# A nanobody against a DUF995 domain-containing protein

The surface this nanobody covers is a set of strands edged by loops, one rich in proline and alanine. It belongs to a DUF995 domain-containing protein from Alphaproteobacteria.

Target sequence: MFRTLMITATAVLFSTAAFADPMATRYDNTTVITNAKGEVTKIHYNKDNTFEAMGPQGTMKGTWAITDGTLCLTQTEPAPAADAKPICNPVAEHAVGDKWEMGEGDAKVMIELVAGR

Starting nanobody, 125 residues: QVQLVETGGGLVQTGGSLRLSCKASGRTNSINEYGWFRQAPGKERDFVAKILVLFGAETYADSVKGRFTISRDNASNMVYLLMNNLKPEDTAVYYCAAGRSGSLENAGIFDADYWGQGTQVTVSS

In silico complex, binder last:
């Protein structure tokens, strides 16, 4: 009885931990990846599990999925070979305006979540 | 279904420079990483450098950092290894490699699916 009260304001605020979609802040925004040479890849992630990437090697489209904290990108355009494999990296929740690094040593890239598309 | 052909090997003096080239042909649209390995006589094939296609991120073995530069030209399907300040220890057969997988977090790990036949680099004192 009384416990139904305890769920009030608290229940509304709690959702960030248990049910958060780590990709949610990316859907209307741009993920900008800058490598050590200053070359830029821009990625648009969509809520329907598709993406478009525009980088130094051209444009790619595909699908994304998350398994156990790993974000995997599978190319669909240009059409891949039948034996193609996804590109997989760790993923975490970030806010618009965040900057973070990924990778090791000379392969480190700077990632920024930029407002808008 | 992917062919890799290396060129540019040769004899060079200590302190010199050499640029290796690798022509990738065939169904290259499934390749996410290109790289270079080397093998000295009696030794295992060692990682030298790799480049991720989508992001252009480069990884180097510690022994070549600051001296070697990997690069890729998408239009020509060429992969290059610029080797500066060469040492006798760099003497090896150099192999171009291509992989269908890739990750920013696996520096120094390259799951190669395709290999070239190699090109000899000899660094004399």
């Amino acid at each position: 009885m009384f416990r139904t009260l305890m769920i009030t304001a608290t229940a509304v605020l709690f959702s960030t931990a248990a049910f958060a979609d780590p990709m949610a802040t990316r859907y209307d925004n741009t993920t900008v990846i800058t490598n050590a040479k200053g070359e830029v890849t821009k990625i648009h992630y969509n809520k329907d599990n598709t993406f478009e990437a525009m980088g130094p090697q051209g444009t790619m489209k595909g699908t994304w999925a998350i398994t156990d904290g790993t974000l995997c990108l599978t190319q669909t355009e240009p059409a891949p070979a039948a034996d193609a494999k996804p590109i997989c990296n760790p993923v975490a929740e970030h806010a618009v305006g965040d900057k973070w690094e990924m990778g090791e040593g000379d392969a480190k890239v700077m990632i920024e979540l930029v407002a808008g598309r | 279904q992917v062919q890799l052909v290396e060129t540019g090997g040769g004899l060079v003096q200590t302190g010199g420079s050499l640029r290796l080239s690798c022509k990738a042909s065939g169904r290259t649209n499934s390749i996410n990483e290109y790289g270079w390995f080397r093998q000295a006589p009696g030794k295992e094939r060692d990682f030298v450098a790799k480049i991720l296609v989508l992001f252009g991120a480069e990884t180097y073995a510690d022994s070549v950092k600051g001296r070697f530069t990997i690069s890729r030209d998408n239009a020509s399907n060429m992969v290059y290894l610029l080797m500066n300040n060469l040492k006798p220890e760099d003497t090896a057969v150099y192999y171009c490699a291509a992989g269908r997988s890739g990750s920013l977090e696996n520096a120094g790990i390259f799951d190669a699916d395709y290999w070239g036949q190699g090109t000899q680099v000899t660094v004399s004192s």

Numbering is sequential along each chain, with no antibody scheme applied. All structures and binding outcomes here are computed, not measured.

Initially, the binder's CDR1 lies along the target's A79–I87 stretch, CDR2 reaches I33, N35, T41 and M60, and CDR3 spans D83 to V109. Each mutant is built on, and compared with, the working design, meaning the best so far.

## 1. R100L

Following R100L, the binder is predicted to bind more strongly. This CDR3 arginine forms a salt bridge and a hydrogen bond with the target's D83, but also sits near the positive K85. Leucine gives up those bonds and still rests against both residues. The binder's D113 gains a salt bridge to K85, and its S30 a hydrogen bond to the target's A81 backbone. Relieving the repulsion probably outweighs the lost bonds. R100L enters the working design.

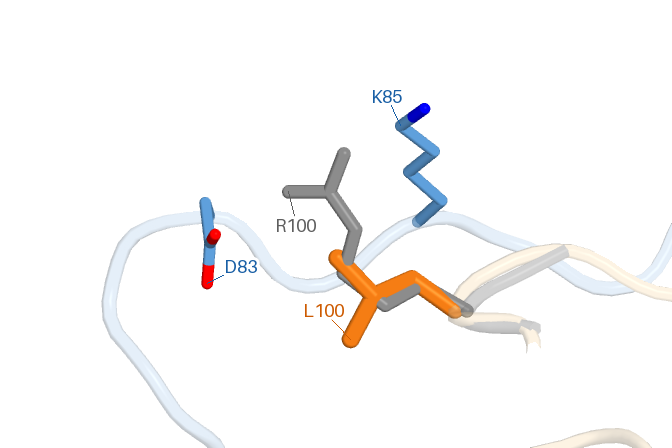
R100L beside target D83 and K85, with the old side chain gray, the new one orange and target residues blue. Throughout, dashed lines are the polar contacts of just the one model drawn; the text goes by what most predictions agree on, which may be fewer bonds.

## 2. G102D + S103G

The predicted affinity of G102D + S103G is severely compromised. In CDR3, G102 pairs backbone to backbone with the target's C88, while S103 hydrogen-bonds to C88 and N89. The mutant has no reliable modelled pose. Crowding by aspartate or loss of the serine hydroxyl could each be responsible, and both mutations are dropped.

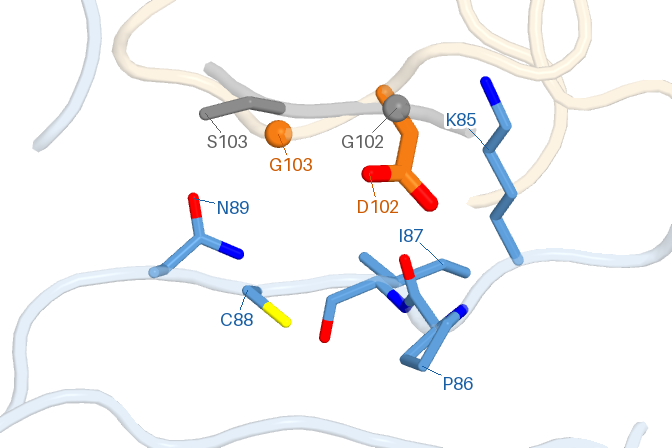
G102D + S103G near the target's K85–N89 stretch.

## 3. N32Q

N32Q is predicted to underperform the working design. The CDR1 asparagine hydrogen-bonds to the backbone of the target's K85 and leans on I87. Glutamine keeps only the I87 contact, perhaps because its extra methylene misplaces the amide. N32 stays.

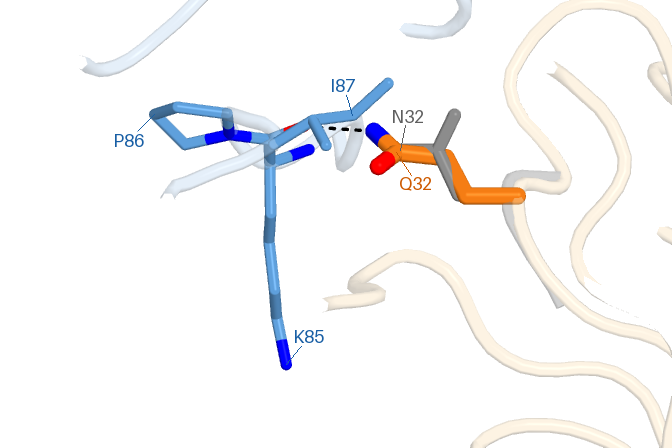
N32Q with target K85, P86 and I87.

## 4. N29F

With N29F, binding is expected to decrease. N29, also in CDR1, bonds through its backbone to the target's Q75 and through its side chain to the A79 backbone. Phenylalanine keeps the first bond and touches P78, but cannot make the second. That seems a poor trade, and it is not kept.

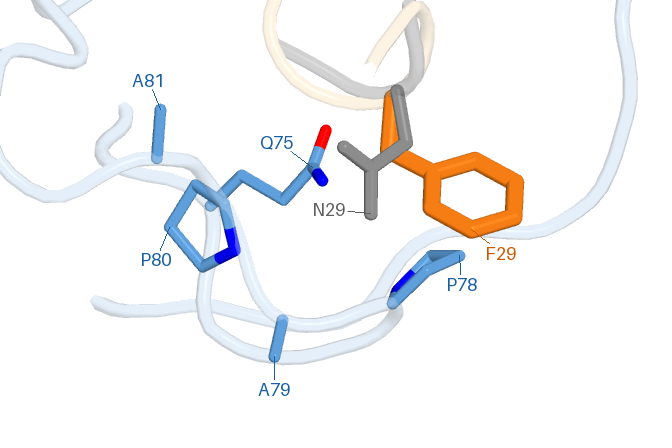
N29F among target Q75 and P78–A81.

## 5. N32M

Following N32M, the modelled binding is much weaker. Like glutamine, methionine touches the target's I87 and loses the bond to K85. Its lack of an amide may add to the cost, though the contacts do not explain the larger drop. The working design is unchanged.

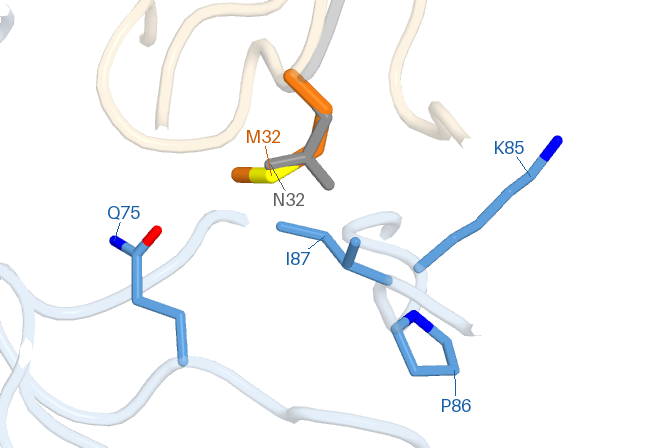
N32M with target Q75 and K85–I87.

## 6. A57S

A57S leaves predicted affinity essentially unaltered. Either side chain at this CDR2 position sits against the target's A107, and the hydroxyl finds no partner. The binder's L54, E58 and Y60 lose contacts with the target's M60, A107 and D106, respectively, at no evident net cost. Alanine is retained.

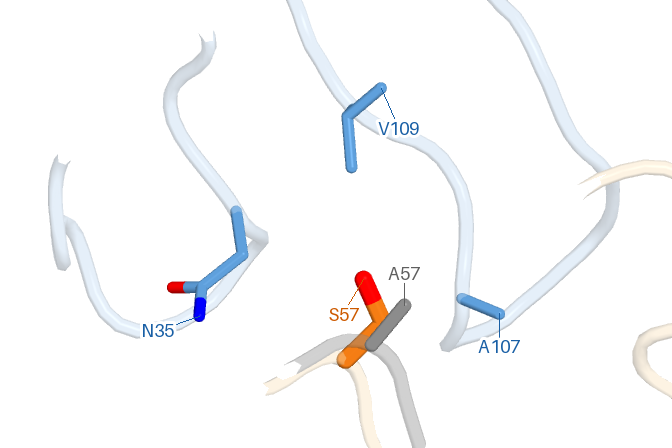
A57S near target N35, A107 and V109.

## 7. L104Q

L104Q falls far below the working design in the prediction. This CDR3 leucine nestles against the target's N89, M102 and V109. Glutamine still reaches M102 and V109, keeps the backbone bond to N89 and even adds one to the A107 backbone, while the binder's Y60 leaves the target's D106. Placing an amide against hydrophobic side chains probably costs more than the new bond returns. L104 stays.

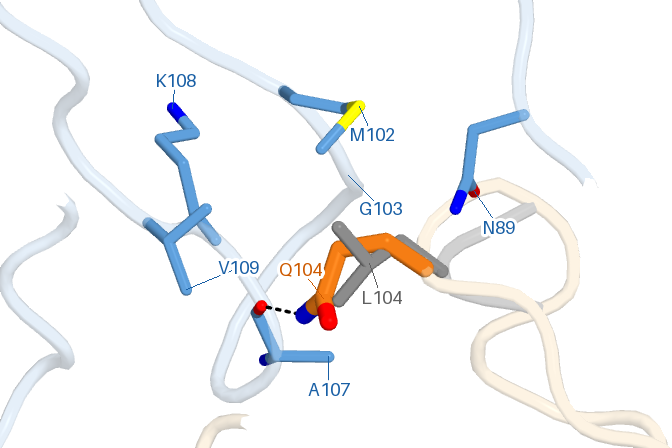
L104Q among target N89, M102, A107 and V109.

## 8. N29H + N32D

With N29H + N32D, binding is expected to drop sharply. Both CDR1 asparagines hydrogen-bond to the target's backbone, at A79 and K85, and without them no dependable pose emerges. Histidine is bulkier and aspartate cannot donate a hydrogen bond, but their effects cannot be separated. Neither is kept.

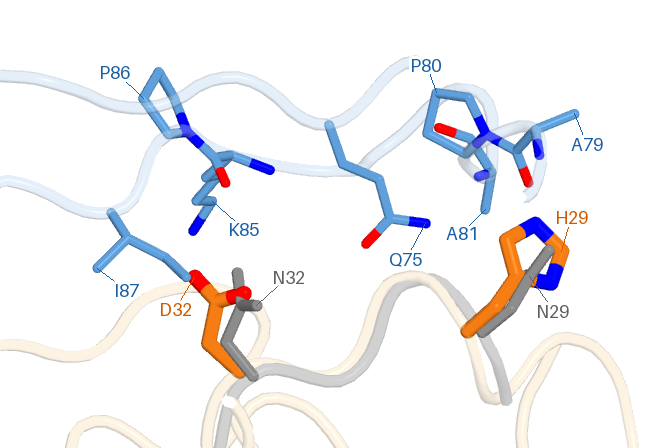
N29H + N32D beside target Q75, A79–A81 and K85–I87.

## 9. N29S + A57V

Following N29S + A57V, the binder is predicted to hold the target more tightly. Serine preserves both of N29's bonds, to the target's Q75 and A79, with a smaller side chain. Valine offers the target's A107 more nonpolar surface, and the binder's L54 gains contacts with the target's T41 and A53. The binder's E58 and Y60 lose the same contacts as in A57S. Either mutation could account for the gain, and both join the working design.

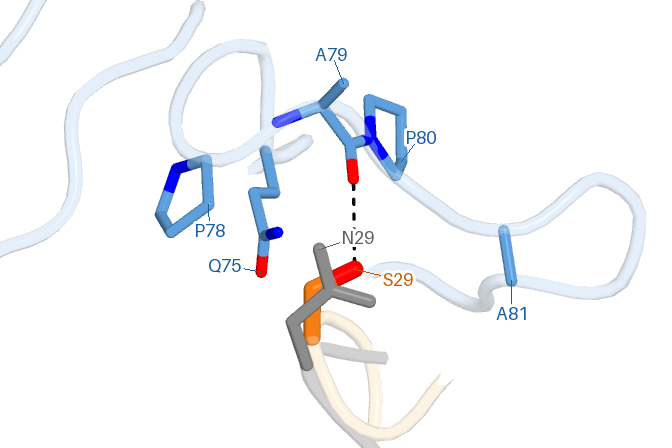
N29S with target Q75 and P78–A81.

## 10. G56D

G56D severely compromises predicted affinity. The CDR2 backbone here bonds to the target's N35. Aspartate keeps that bond but brings a negative charge close to the target's E39. The binder's L54 loses its hold on T41 and its S30 the bond to A81, despite new contacts elsewhere. Repulsion and a displaced loop are plausible causes, and glycine stays.

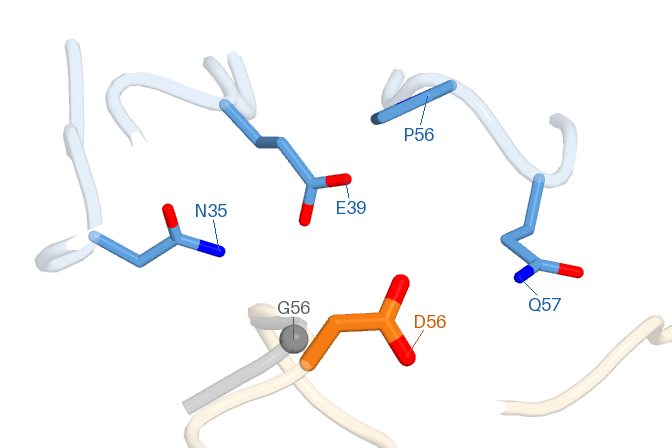
G56D near target N35, E39, P56 and Q57.

## 11. L54Y

L54Y is predicted to trail the working design. This CDR2 leucine fits against the target's T41, A53 and M60. Tyrosine keeps the backbone bond to T41 but packs only against M60, suggesting that a flat ring fits less well than a branched aliphatic chain. L54 is retained.

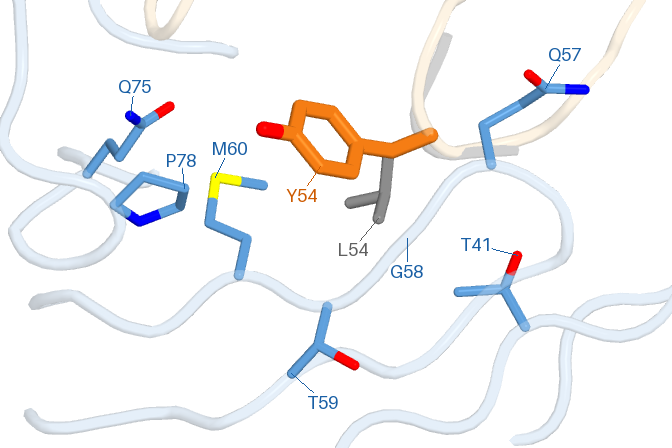
L54Y with target T41, Q57–M60, Q75 and P78.

## 12. L100Y + G102I

With L100Y + G102I, binding is expected to decrease steeply. Tyrosine trades leucine's contacts with the target's D83 and K85 for A81 and A84, while isoleucine presses on I87, which glycine only grazed. Elsewhere, the binder's L104 loses V109 and its E58 stops packing against K37. The added bulk may shift CDR3, though neither mutation is isolated. Both are dropped.

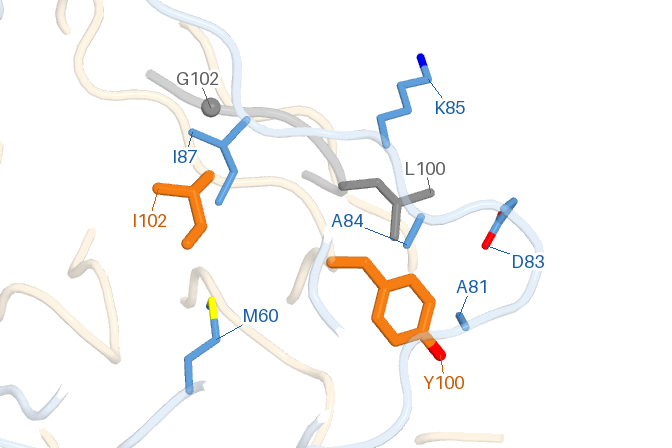
L100Y + G102I among target M60, A81, D83–K85 and I87.

## 13. G56Y + Y114D

Following G56Y + Y114D, predicted binding is far weaker. The new CDR2 tyrosine reaches the target's P56 and Q57, while aspartate in CDR3 loses Y114's hydrogen bond to the target's D83. The binder's S29 loses its bond to Q75, and L54 again leaves T41. That echo of G56D suggests a side chain at 56 disturbs CDR2, although Y114D may also contribute. Neither carries forward.

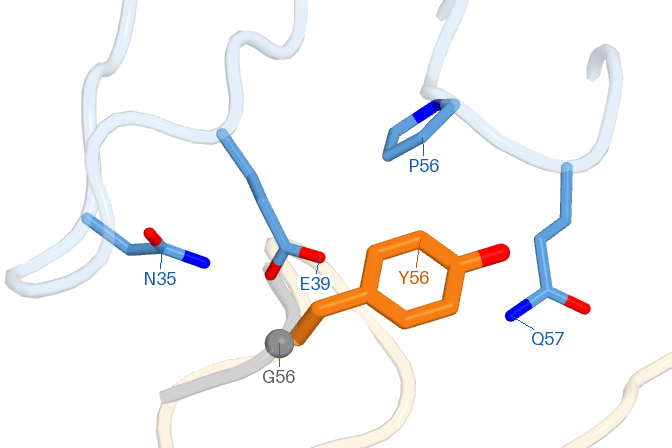
G56Y near target N35, E39, P56 and Q57.

## 14. N32D + S101L

Predicted affinity for N32D + S101L is badly compromised. In the working design, N32 now only rests on the target's I87, and S101 in CDR3 lies against K85. The mutant cannot be placed with confidence. N32D appears in both this and mutant 8, which makes it suspect, but it is never tested alone. The pair is discarded.

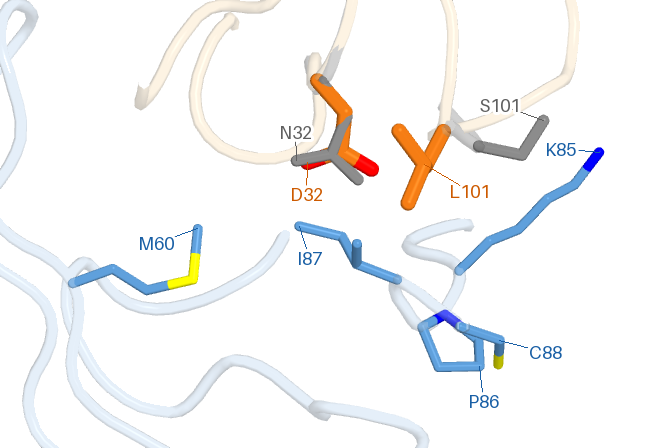
N32D + S101L laid onto the earlier design's pose, with target M60 and K85–C88.

## 15. G102A

G102A is predicted to outperform the working design. Alanine, like glycine, only brushes the target's I87 and C88, so the contacts do not explain the gain. A methyl group may steady CDR3 without the bulk of aspartate or isoleucine. G102A is adopted.

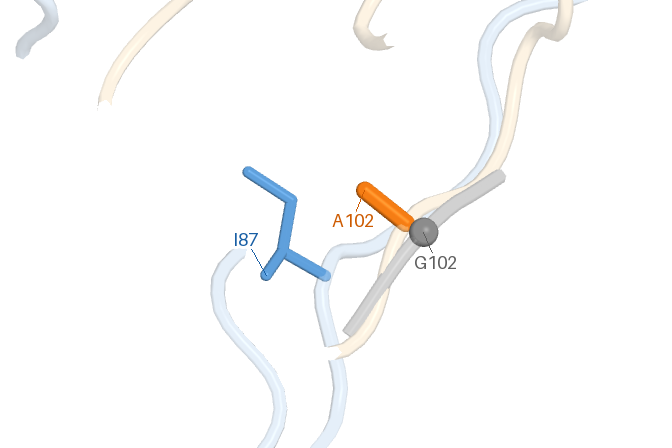
G102A beside target I87.

## 16. S30T

With S30T, binding is expected to fall markedly. The CDR1 serine hydrogen-bonds to the backbone of the target's A81 and lies against A81 and A84. Threonine keeps A84 and touches P80 but loses A81 altogether, perhaps because its methyl turns the hydroxyl away. S30 stays.

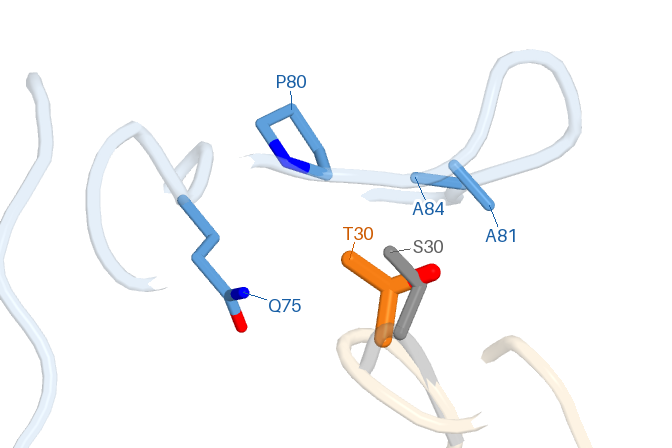
S30T among target Q75, P80, A81 and A84.

## The final design

The best design carries N29S + A57V + R100L + G102A. It is predicted to bind far better than the starting nanobody, with a confidently modelled interface.

Final sequence: QVQLVETGGGLVQTGGSLRLSCKASGRTSSINEYGWFRQAPGKERDFVAKILVLFGVETYADSVKGRFTISRDNASNMVYLLMNNLKPEDTAVYYCAAGLSASLENAGIFDADYWGQGTQVTVSS

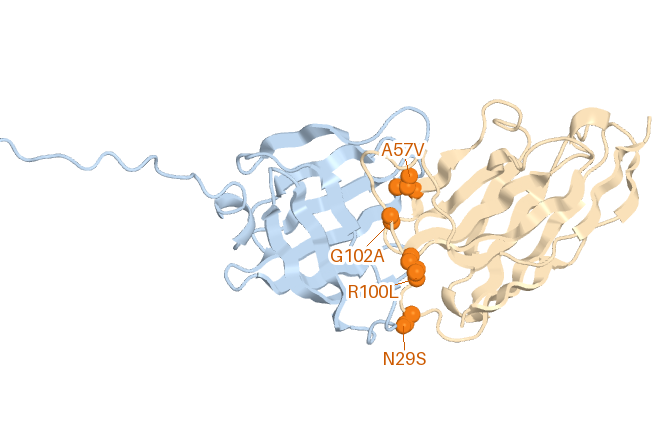
The final complex, with the target pale blue, the binder pale orange and side chains that differ from the start as orange spheres.

## What this target wants

Along the target's A79–I87 stretch, the predictions favor small polar CDR1 side chains: serine or asparagine at 29 and serine at 30 to bond with exposed backbone, and asparagine at 32 against I87. Larger replacements fare worse.

In CDR2, they favor leucine at 54 against the target's A53 and M60, and glycine at 56, where an acid would face E39. Position 57 accepts alanine, serine or valine. The binder's F55 on I33 and T41, and its E58 salt bridge to K37, also carry the modelled interface but are untested.

In CDR3, they favor leucine over arginine at 100, leaving the target's K85 to pair with the binder's D113, along with alanine at 102 and a hydrophobic leucine at 104 against M102 and V109. The binder's S103 and Y114 bond to the target's N89 and D83, though neither is varied alone. Overall, the predictions argue against like charges at close range, polar groups on hydrophobic patches, and bulk that costs existing hydrogen bonds.